The target is the nitrogen regulatory protein of Pseudomonas aeruginosa.

Target sequence: MIRLEQILTPGRSLVNVPGGSKKRVLEQIANLVARELPEFDAQTIFENLVAREKLGSTGFGNGIAIPHCRLSGCQSPISAVLHLDAPVDFDALDGAPVDLLFVLLVPEAATEEHLELLRQIAAMLDRADVRDRLRSAPTAEALYQIVVDVQNGQ

Starting nanobody, numbered sequentially along its chain: EVQLVESGGGLVQPGRSLTLSCAASGFTFRLSIMGWYRQAPGKQRELVAAIVMLLTAYADSVKGRFTISRDNAKNSIYLQMNSLRPEDTALYYCAAIRFIGGREVPYWGQGTQVTVSS

A model of the two together, with the target as the first chain:
């Protein structure tokens, strides 16, 4: 089982992120990851996220999106969590604009373990109590800690 | 009660295509890992393809020939099988795949037979 504290950091947990548009949010995600992991190129991450979105929105519902894609050179999954200052149209399944994003980048040769990780993230964010806690987080550190606590059954 | 009902199997000639379908009920479909497994005579059951939120995984033997897809509105998954070969002959199972303690625990349908022969 892949633990979220192994693939998420406080530096990749952001609150009050400027919204704007779906494209700008995906670009901010790419820049965030590349800033923390400079072996990855921000433009490549952005292009892969956009390509994935073109297959069908990752807007999950209830104001949640789970942007995800494969990434060349990625040895283990990489995650980020963002709470936007204003909701953004993401073509979500329920038509609701998105303010909470949980990002998952996986190795090019994704396995069943990576599919389970994506399922666990989706299942966690399908819980209203979890969404309420994440949306109420006042700082990046608090946001990060809530994610870790929820996976640990807290 | 979880129910998985496969359809679309049959006898086809090598090089032809076939589409399998699976209708699911009794669980939260959109959050589930869904997949296709197959079992040839005398062989162990093996994963062919799996999907969650359009993230897919394929067995090496079918990459480029088979495509899994899902339709959450119909609680269904599909397997498009192109360029079929005699070695693809097997009983094909729809599965709802769960992980318990890091171990894969599939819930199975009854299977649909695919036979690739002249």
């Amino acid at each position: 089982m892949i633990r979220l504290e192994q693939i998420l950091t406080p530096g990749r947990s952001l609150v009050n992120v400027p919204g704007g548009s779906k494209k700008r949010v995906l670009e901010q995600i790419a820049n965030l990851v590349a800033r923390e992991l400079p072996e990855f190129d921000a433009q490549t991450i952005f292009e892969n996220l956009v390509a994935r979105e073109k297959l069908g929105s990752t807007g999950f519902g209830n104001g949640i999106a789970i942007p995800h894609c494969r990434l060349s050179g990625c040895q283990s999954p990489i995650s980020a969590v963002l709470h936007l200052d204003a909701p953004v149209d993401f073509d979500a399944l329920d038509g609701a604009p998105v303010d909470l994003l949980f990002v998952l980048l996986v190795p090019e040769a994704a396995t069943e373990e990576h599919l389970e990780l994506l399922r666990q993230i989706a299942a966690m964010l399908d819980r209203a109590d979890v969404r309420d806690r994440l949306r109420s987080a006042p700082t990046a550190e608090a946001l990060y800690q809530i994610v870790v606590d929820v996976q640990n059954g807290q | 009660e979880v129910q998985l009902v496969e359809s679309g199997g049959g006898l086809v000639q090598p090089g032809r295509s076939l589409t399998l379908s699976c209708a699911a009920s009794g669980f939260t479909f959109r959050l589930s890992i869904m997949g296709w497994y197959r079992q040839a005579p005398g062989k162990q059951r093996e994963l062919v393809a799996a999907i969650v939120m359009l993230l897919t995984a394929y067995a090496d033997s079918v990459k480029g020939r088979f495509t899994i897809s899902r339709d959450n509105a119909k609680n269904s998954i599909y397997l498009q099988m192109n360029s079929l070969r005699p070695e693809d002959t097997a009983l094909y199972y729809c599965a709802a795949i769960r992980f318990i303690g890091g171990r894969e625990v599939p819930y199975w349908g009854q299977g649909t037979q695919v036979t690739v022969s002249s």

All structures and binding effects described here are computed, not measured.

The first step mutates the binder with L54->I, E104->K and P106->D. Given these mutations, the variant is expected to fall far short of the parent sequence, meaning the best design so far. Binder L54 originally rests against target R52 and L55, binder E104 lies near the like-charged target E112, and binder P106 makes no steady contact. The variant has no reliable pose, so the cause is unclear and the parent sequence stays.

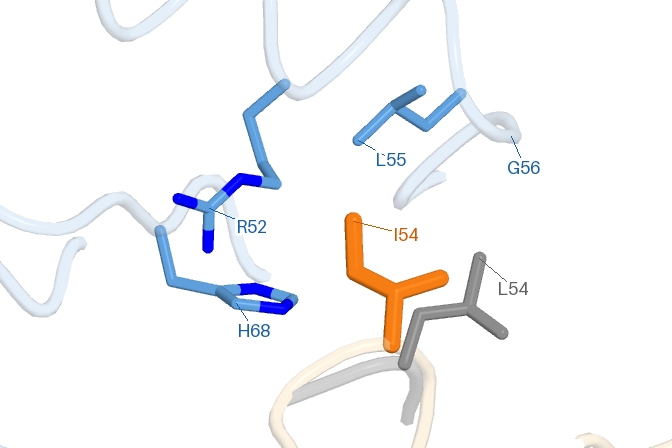
L54->I near target R52, L55 and H68, with the old side chain gray, the new one orange and target residues blue. Dashes in these pictures mark polar contacts in a single prediction; the text follows the consensus of the predictions, so the two can differ.

The binder bearing I33->K, L54->Y and A57->F is predicted to perform like the parent sequence. In CDR1, K33 trades packing against target L115 and E116 for a salt bridge to E112, while still touching R119. In CDR2, Y54 adds target G56 to its contacts, and F57 adds target T111 and E112. The new contacts bring no net benefit, and none of the mutations is kept.

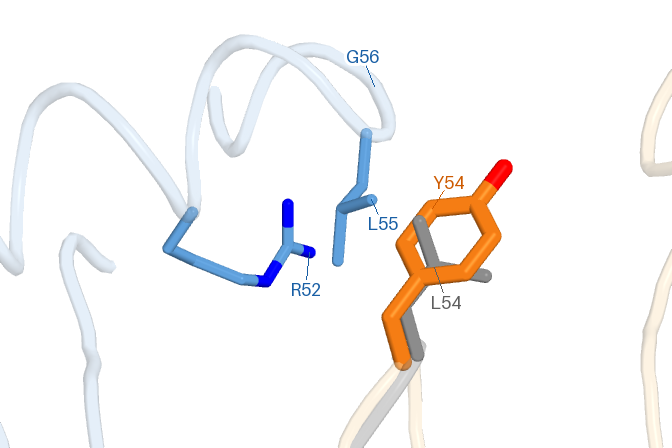
L54->Y beside target R52, L55 and G56.

With I33->N alone, the binder's modelled hold on the target loosens. Binder I33 lies against target L115, E116 and R119, whereas the variant cannot be placed with confidence. Asparagine probably offers too little nonpolar surface, which isoleucine and the long stem of lysine can both supply.

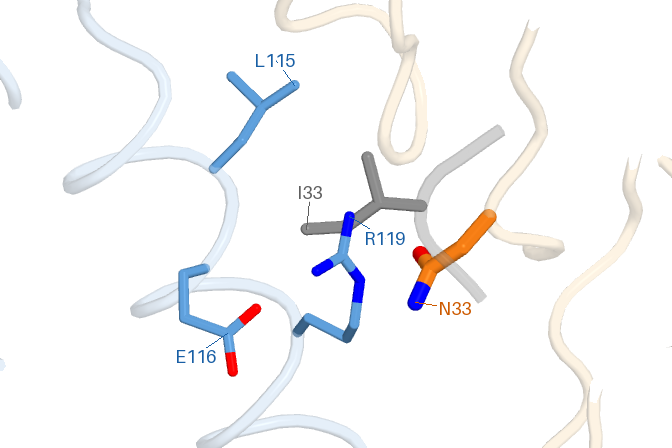
I33->N with target L115, E116 and R119.

For the binder carrying R30->N, L31->E and F99->R, predicted association is strongly disfavored relative to the parent sequence. Binder R30 and L31 originally share target F60, with L31 also reaching target A122 and D126, while binder F99 leans on target E116. No dependable pose remains. A glutamate near target D126 could be repelled, but this step cannot separate the three effects.

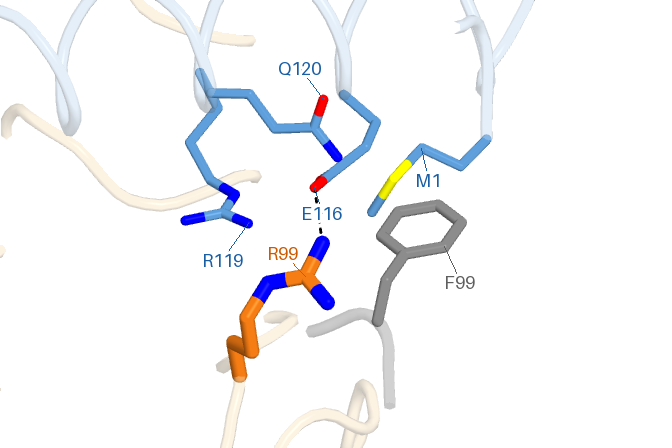
F99->R near target E116, R119 and Q120, with the old binder laid onto the new pose.

As for R30->G alone, computed binding suffers greatly. Glycine removes the side chain that meets target F60, and the binder's position becomes uncertain. Both lost packing and a more flexible CDR1 could contribute.

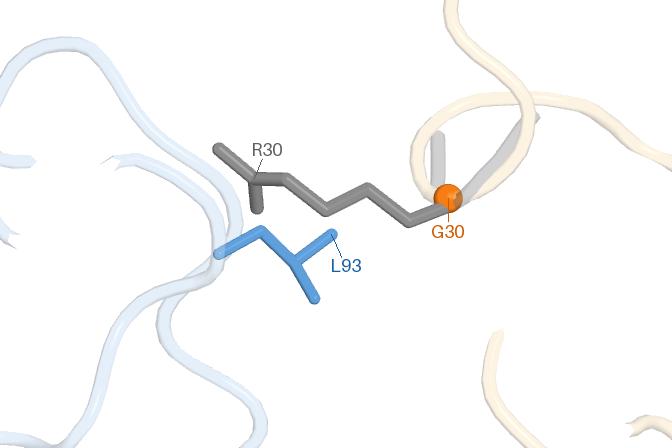
R30->G and target L93, with the old binder laid onto the new pose.

The V52->I variant's predicted affinity is higher than that of the parent sequence. This CDR2 residue touches target L115, L118 and R119 both before and after, and binder L55 gains contact with target V106. The extra carbon probably fills the space against the target helix more snugly. I52 is carried forward.

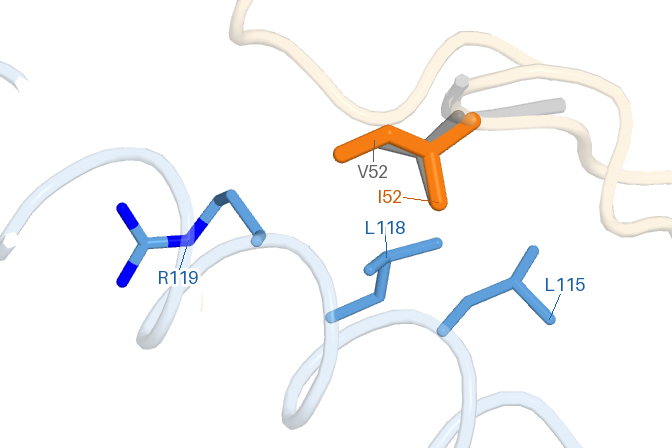
V52->I against target L115, L118 and R119.

Given I52->V, A57->K and E104->K, the next variant is expected to equal the parent sequence in binding. Binder K57 leaves target L115 and touches T111 and E112. Binder K104 replaces a charge repulsion with a salt bridge to target E112, which also gains a hydrogen bond from binder Y37. These changes may offset the return to valine, but the parent sequence stays.

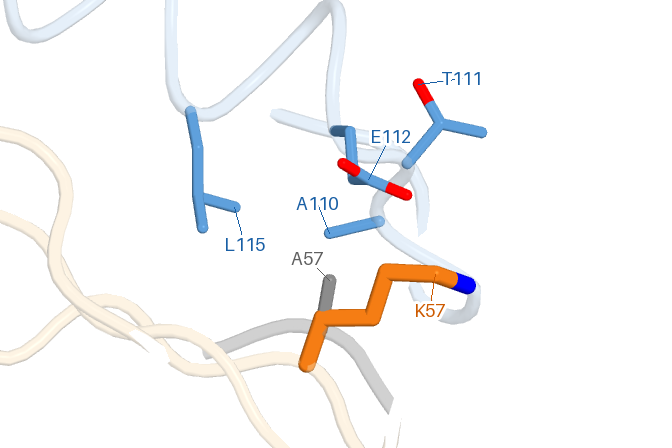
A57->K near target T111, E112 and L115.

The binder bearing L31->N, I52->V and A57->E is predicted to underperform the parent sequence by a wide margin. Where binder L31 rested on target F60 and D126, N31 only grazes target R119. The pose shifts, and although binder E57 forms a hydrogen bond to target H68, the backbone of binder M53 loses its bonds to target R52 and H68. Binder R30 also leaves target F60, so the disturbance extends beyond the mutated sites.

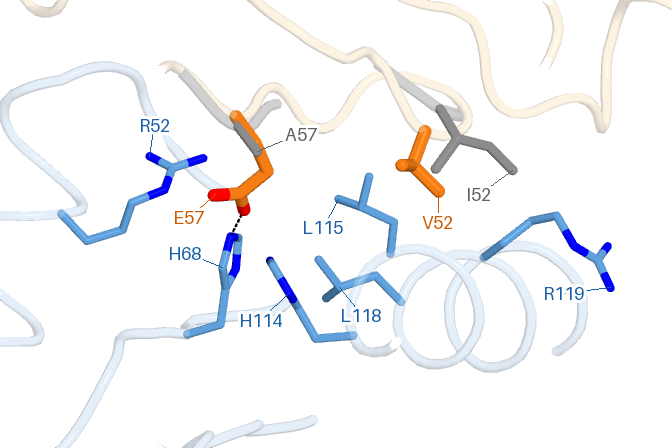
A57->E and I52->V near target H68, L115, L118 and R119, with the old binder laid onto the new pose.

With A57->M, the modelled hold on the target is essentially unchanged. Methionine keeps alanine's contacts with target T111 and L115 and adds E112. Elsewhere, binder E104 gains a salt bridge to target R119, but binder L47 and L55 lose some packing. The gains and losses appear to cancel, and A57 stays.

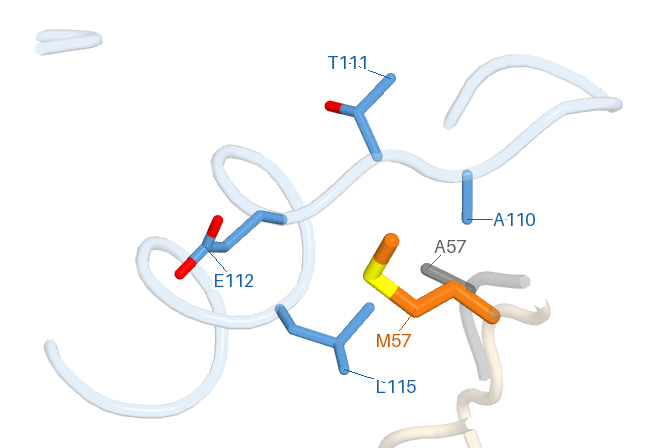
A57->M beside target T111, E112 and L115.

For the binder carrying I52->D, computed association is heavily disfavored. Isoleucine sits against target L115, L118 and R119, while the aspartate variant finds no convincing pose. Burying a charge beside two leucines probably costs more than any attraction to the arginine repays.

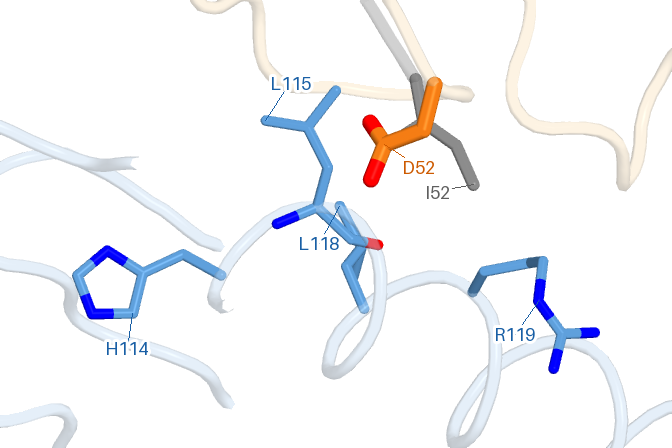
I52->D with target L115, L118 and R119.

When the step is L31->N alone, predicted binding suffers severely. Leucine's packing against target F60 and D126 gives way to an uncertain pose, suggesting that this site needs a hydrophobic side chain. This mutation could by itself account for the earlier loss in combination with I52->V and A57->E.

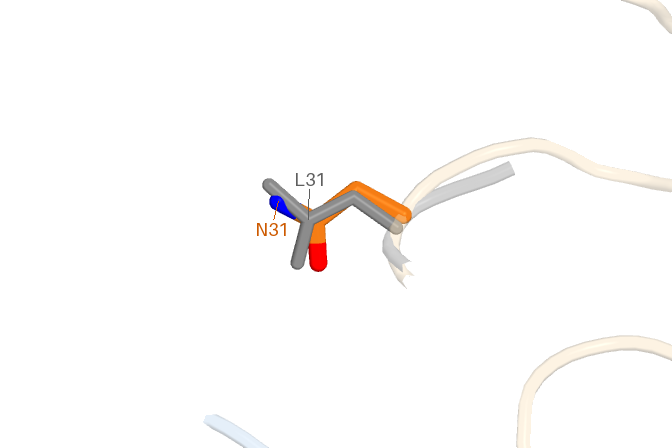
L31->N, with the old binder laid onto the new pose and no target residue close enough to draw.

The I33->H variant's affinity appears much lower in the model than that of the parent sequence. No trustworthy arrangement replaces isoleucine's contacts with target L115, E116 and R119. A rigid, polar ring may fit this helix surface poorly compared with isoleucine or flexible lysine.

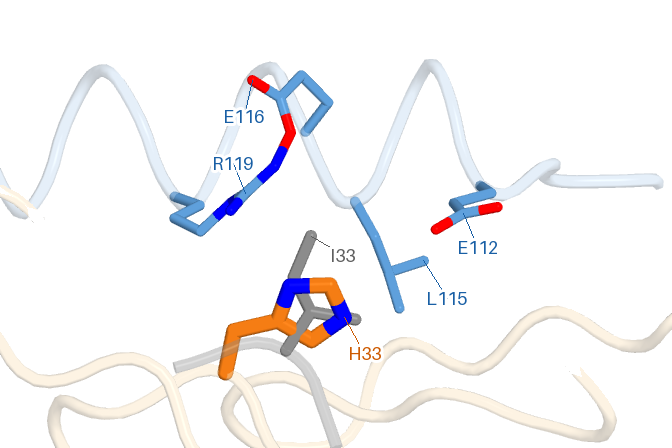
I33->H near target E112, L115, E116 and R119.

Given R30->W, I52->F and L55->M, the variant is expected to far surpass the parent sequence in binding. Binder W30 lies against target F60 and D126, giving up the hydrogen bond to the F60 backbone and the salt bridge to D126 that arginine makes in the parent sequence. Binder F52 keeps target L115, L118 and R119 and extends to A122. Binder M55 retains target V106, L115 and L118 while exchanging R70 for H68 and H114.

Fuller hydrophobic packing along the helix is a plausible explanation, though no single mutation can take the credit. All three are carried forward.

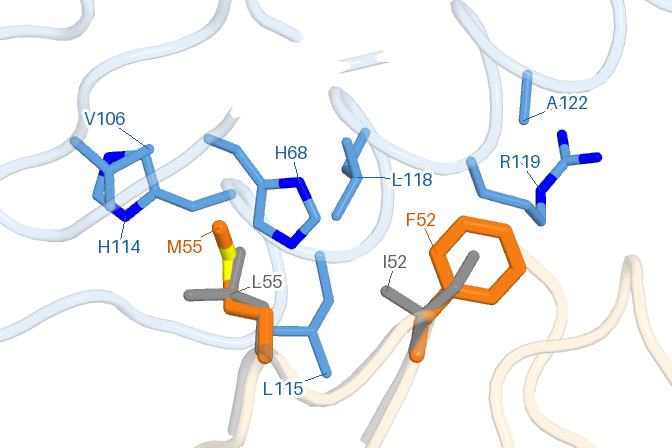
L55->M and I52->F among target H68, V106, H114, L115, L118, R119 and A122.

The binder bearing W30->K is predicted to outperform this new parent sequence. Lysine still touches target F60 and restores the salt bridge to D126, and binder L31 regains contact with both. Its hydrocarbon stem and charged tip seem well matched to an aromatic residue beside an acidic one. K30 joins the parent sequence.

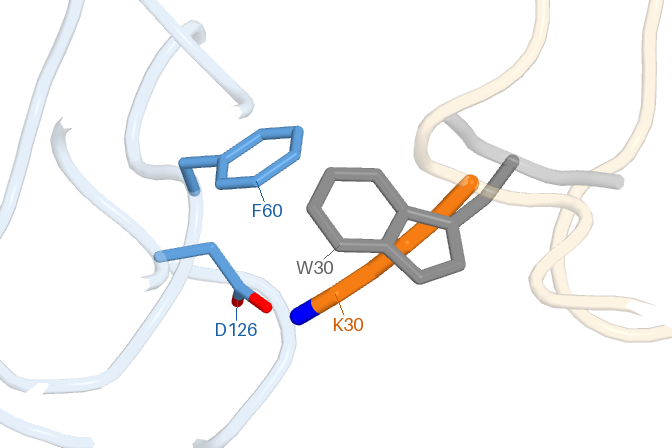
W30->K beside target F60 and D126.

With M55->L, the computed hold on the target stays about the same. Both side chains meet target H114, L115 and L118, with leucine touching R70 in place of V106. Binder M55 is retained, but the tie suggests that the earlier large gain owed more to the other two mutations.

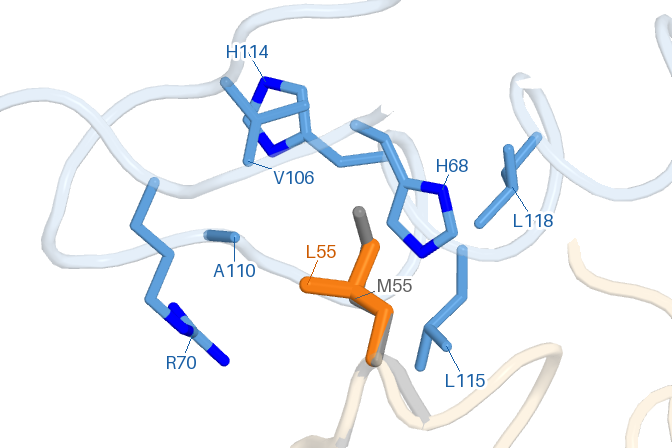
M55->L among target R70, V106, H114, L115 and L118.

For the binder carrying F52->V, M55->L and R98->L, predicted association is sharply disfavored, and the parent sequence stands. Binder F52 had covered target L118, R119 and A122, and R98 in CDR3 had formed a salt bridge to target E116 while lying against the like-charged R119. The variant has no settled pose. Since M55->L alone is neutral, the lost ring, the lost arginine or both are the likelier causes.

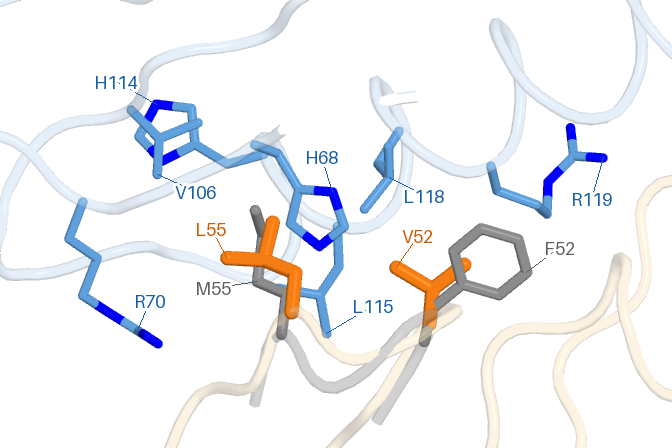
M55->L and F52->V near target V106, H114, L115, L118 and R119.

In the case of L31->Y, L54->V and M55->S, modelled binding suffers badly. In the parent sequence, binder L31 meets target F60, A122 and D126, binder L54 meets target R52 and L55, and binder M55 covers the patch around target L115 and L118. Tyrosine may crowd its site while the smaller residues leave gaps, but without a reliable pose the contacts cannot settle this.

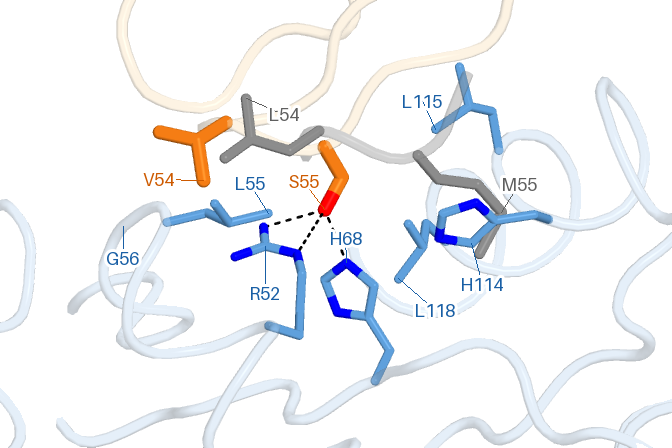
M55->S and L54->V near target R52, L55, H114, L115 and L118.

The best design overall carries R30->K, V52->F and L55->M, and is predicted to bind far better than the starting nanobody, with a confidently modelled interface.

Final sequence: EVQLVESGGGLVQPGRSLTLSCAASGFTFKLSIMGWYRQAPGKQRELVAAIFMLMTAYADSVKGRFTISRDNAKNSIYLQMNSLRPEDTALYYCAAIRFIGGREVPYWGQGTQVTVSS

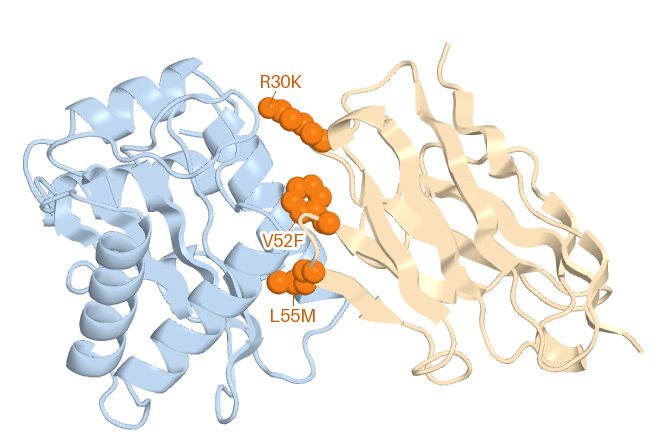
The final complex, with the target pale blue, the binder pale orange and the side chains that differ from the start as orange spheres.

The predictions favor a binder that lays hydrophobic side chains along the target helix bearing L115, L118, R119 and A122. Binder position 52 prefers nonpolar bulk, with isoleucine ahead of valine and phenylalanine in the best design, while position 55 accepts methionine or leucine. At target F60 and D126, the favored pairing is leucine at binder position 31 and a long, positive side chain at 30, where lysine beats tryptophan.

The best model also retains binder I33 and L54, the backbone hydrogen bonds from binder M53 to target R52 and H68, and CDR3 salt bridges from R98 and R103 to target E116 and E112, respectively. Binder position 57 tolerates several larger residues without evident gain. The predictions argue against glycine at 30, asparagine at 31, asparagine or histidine at 33, and aspartate at 52, all of which give up nonpolar surface where this target appears to want it.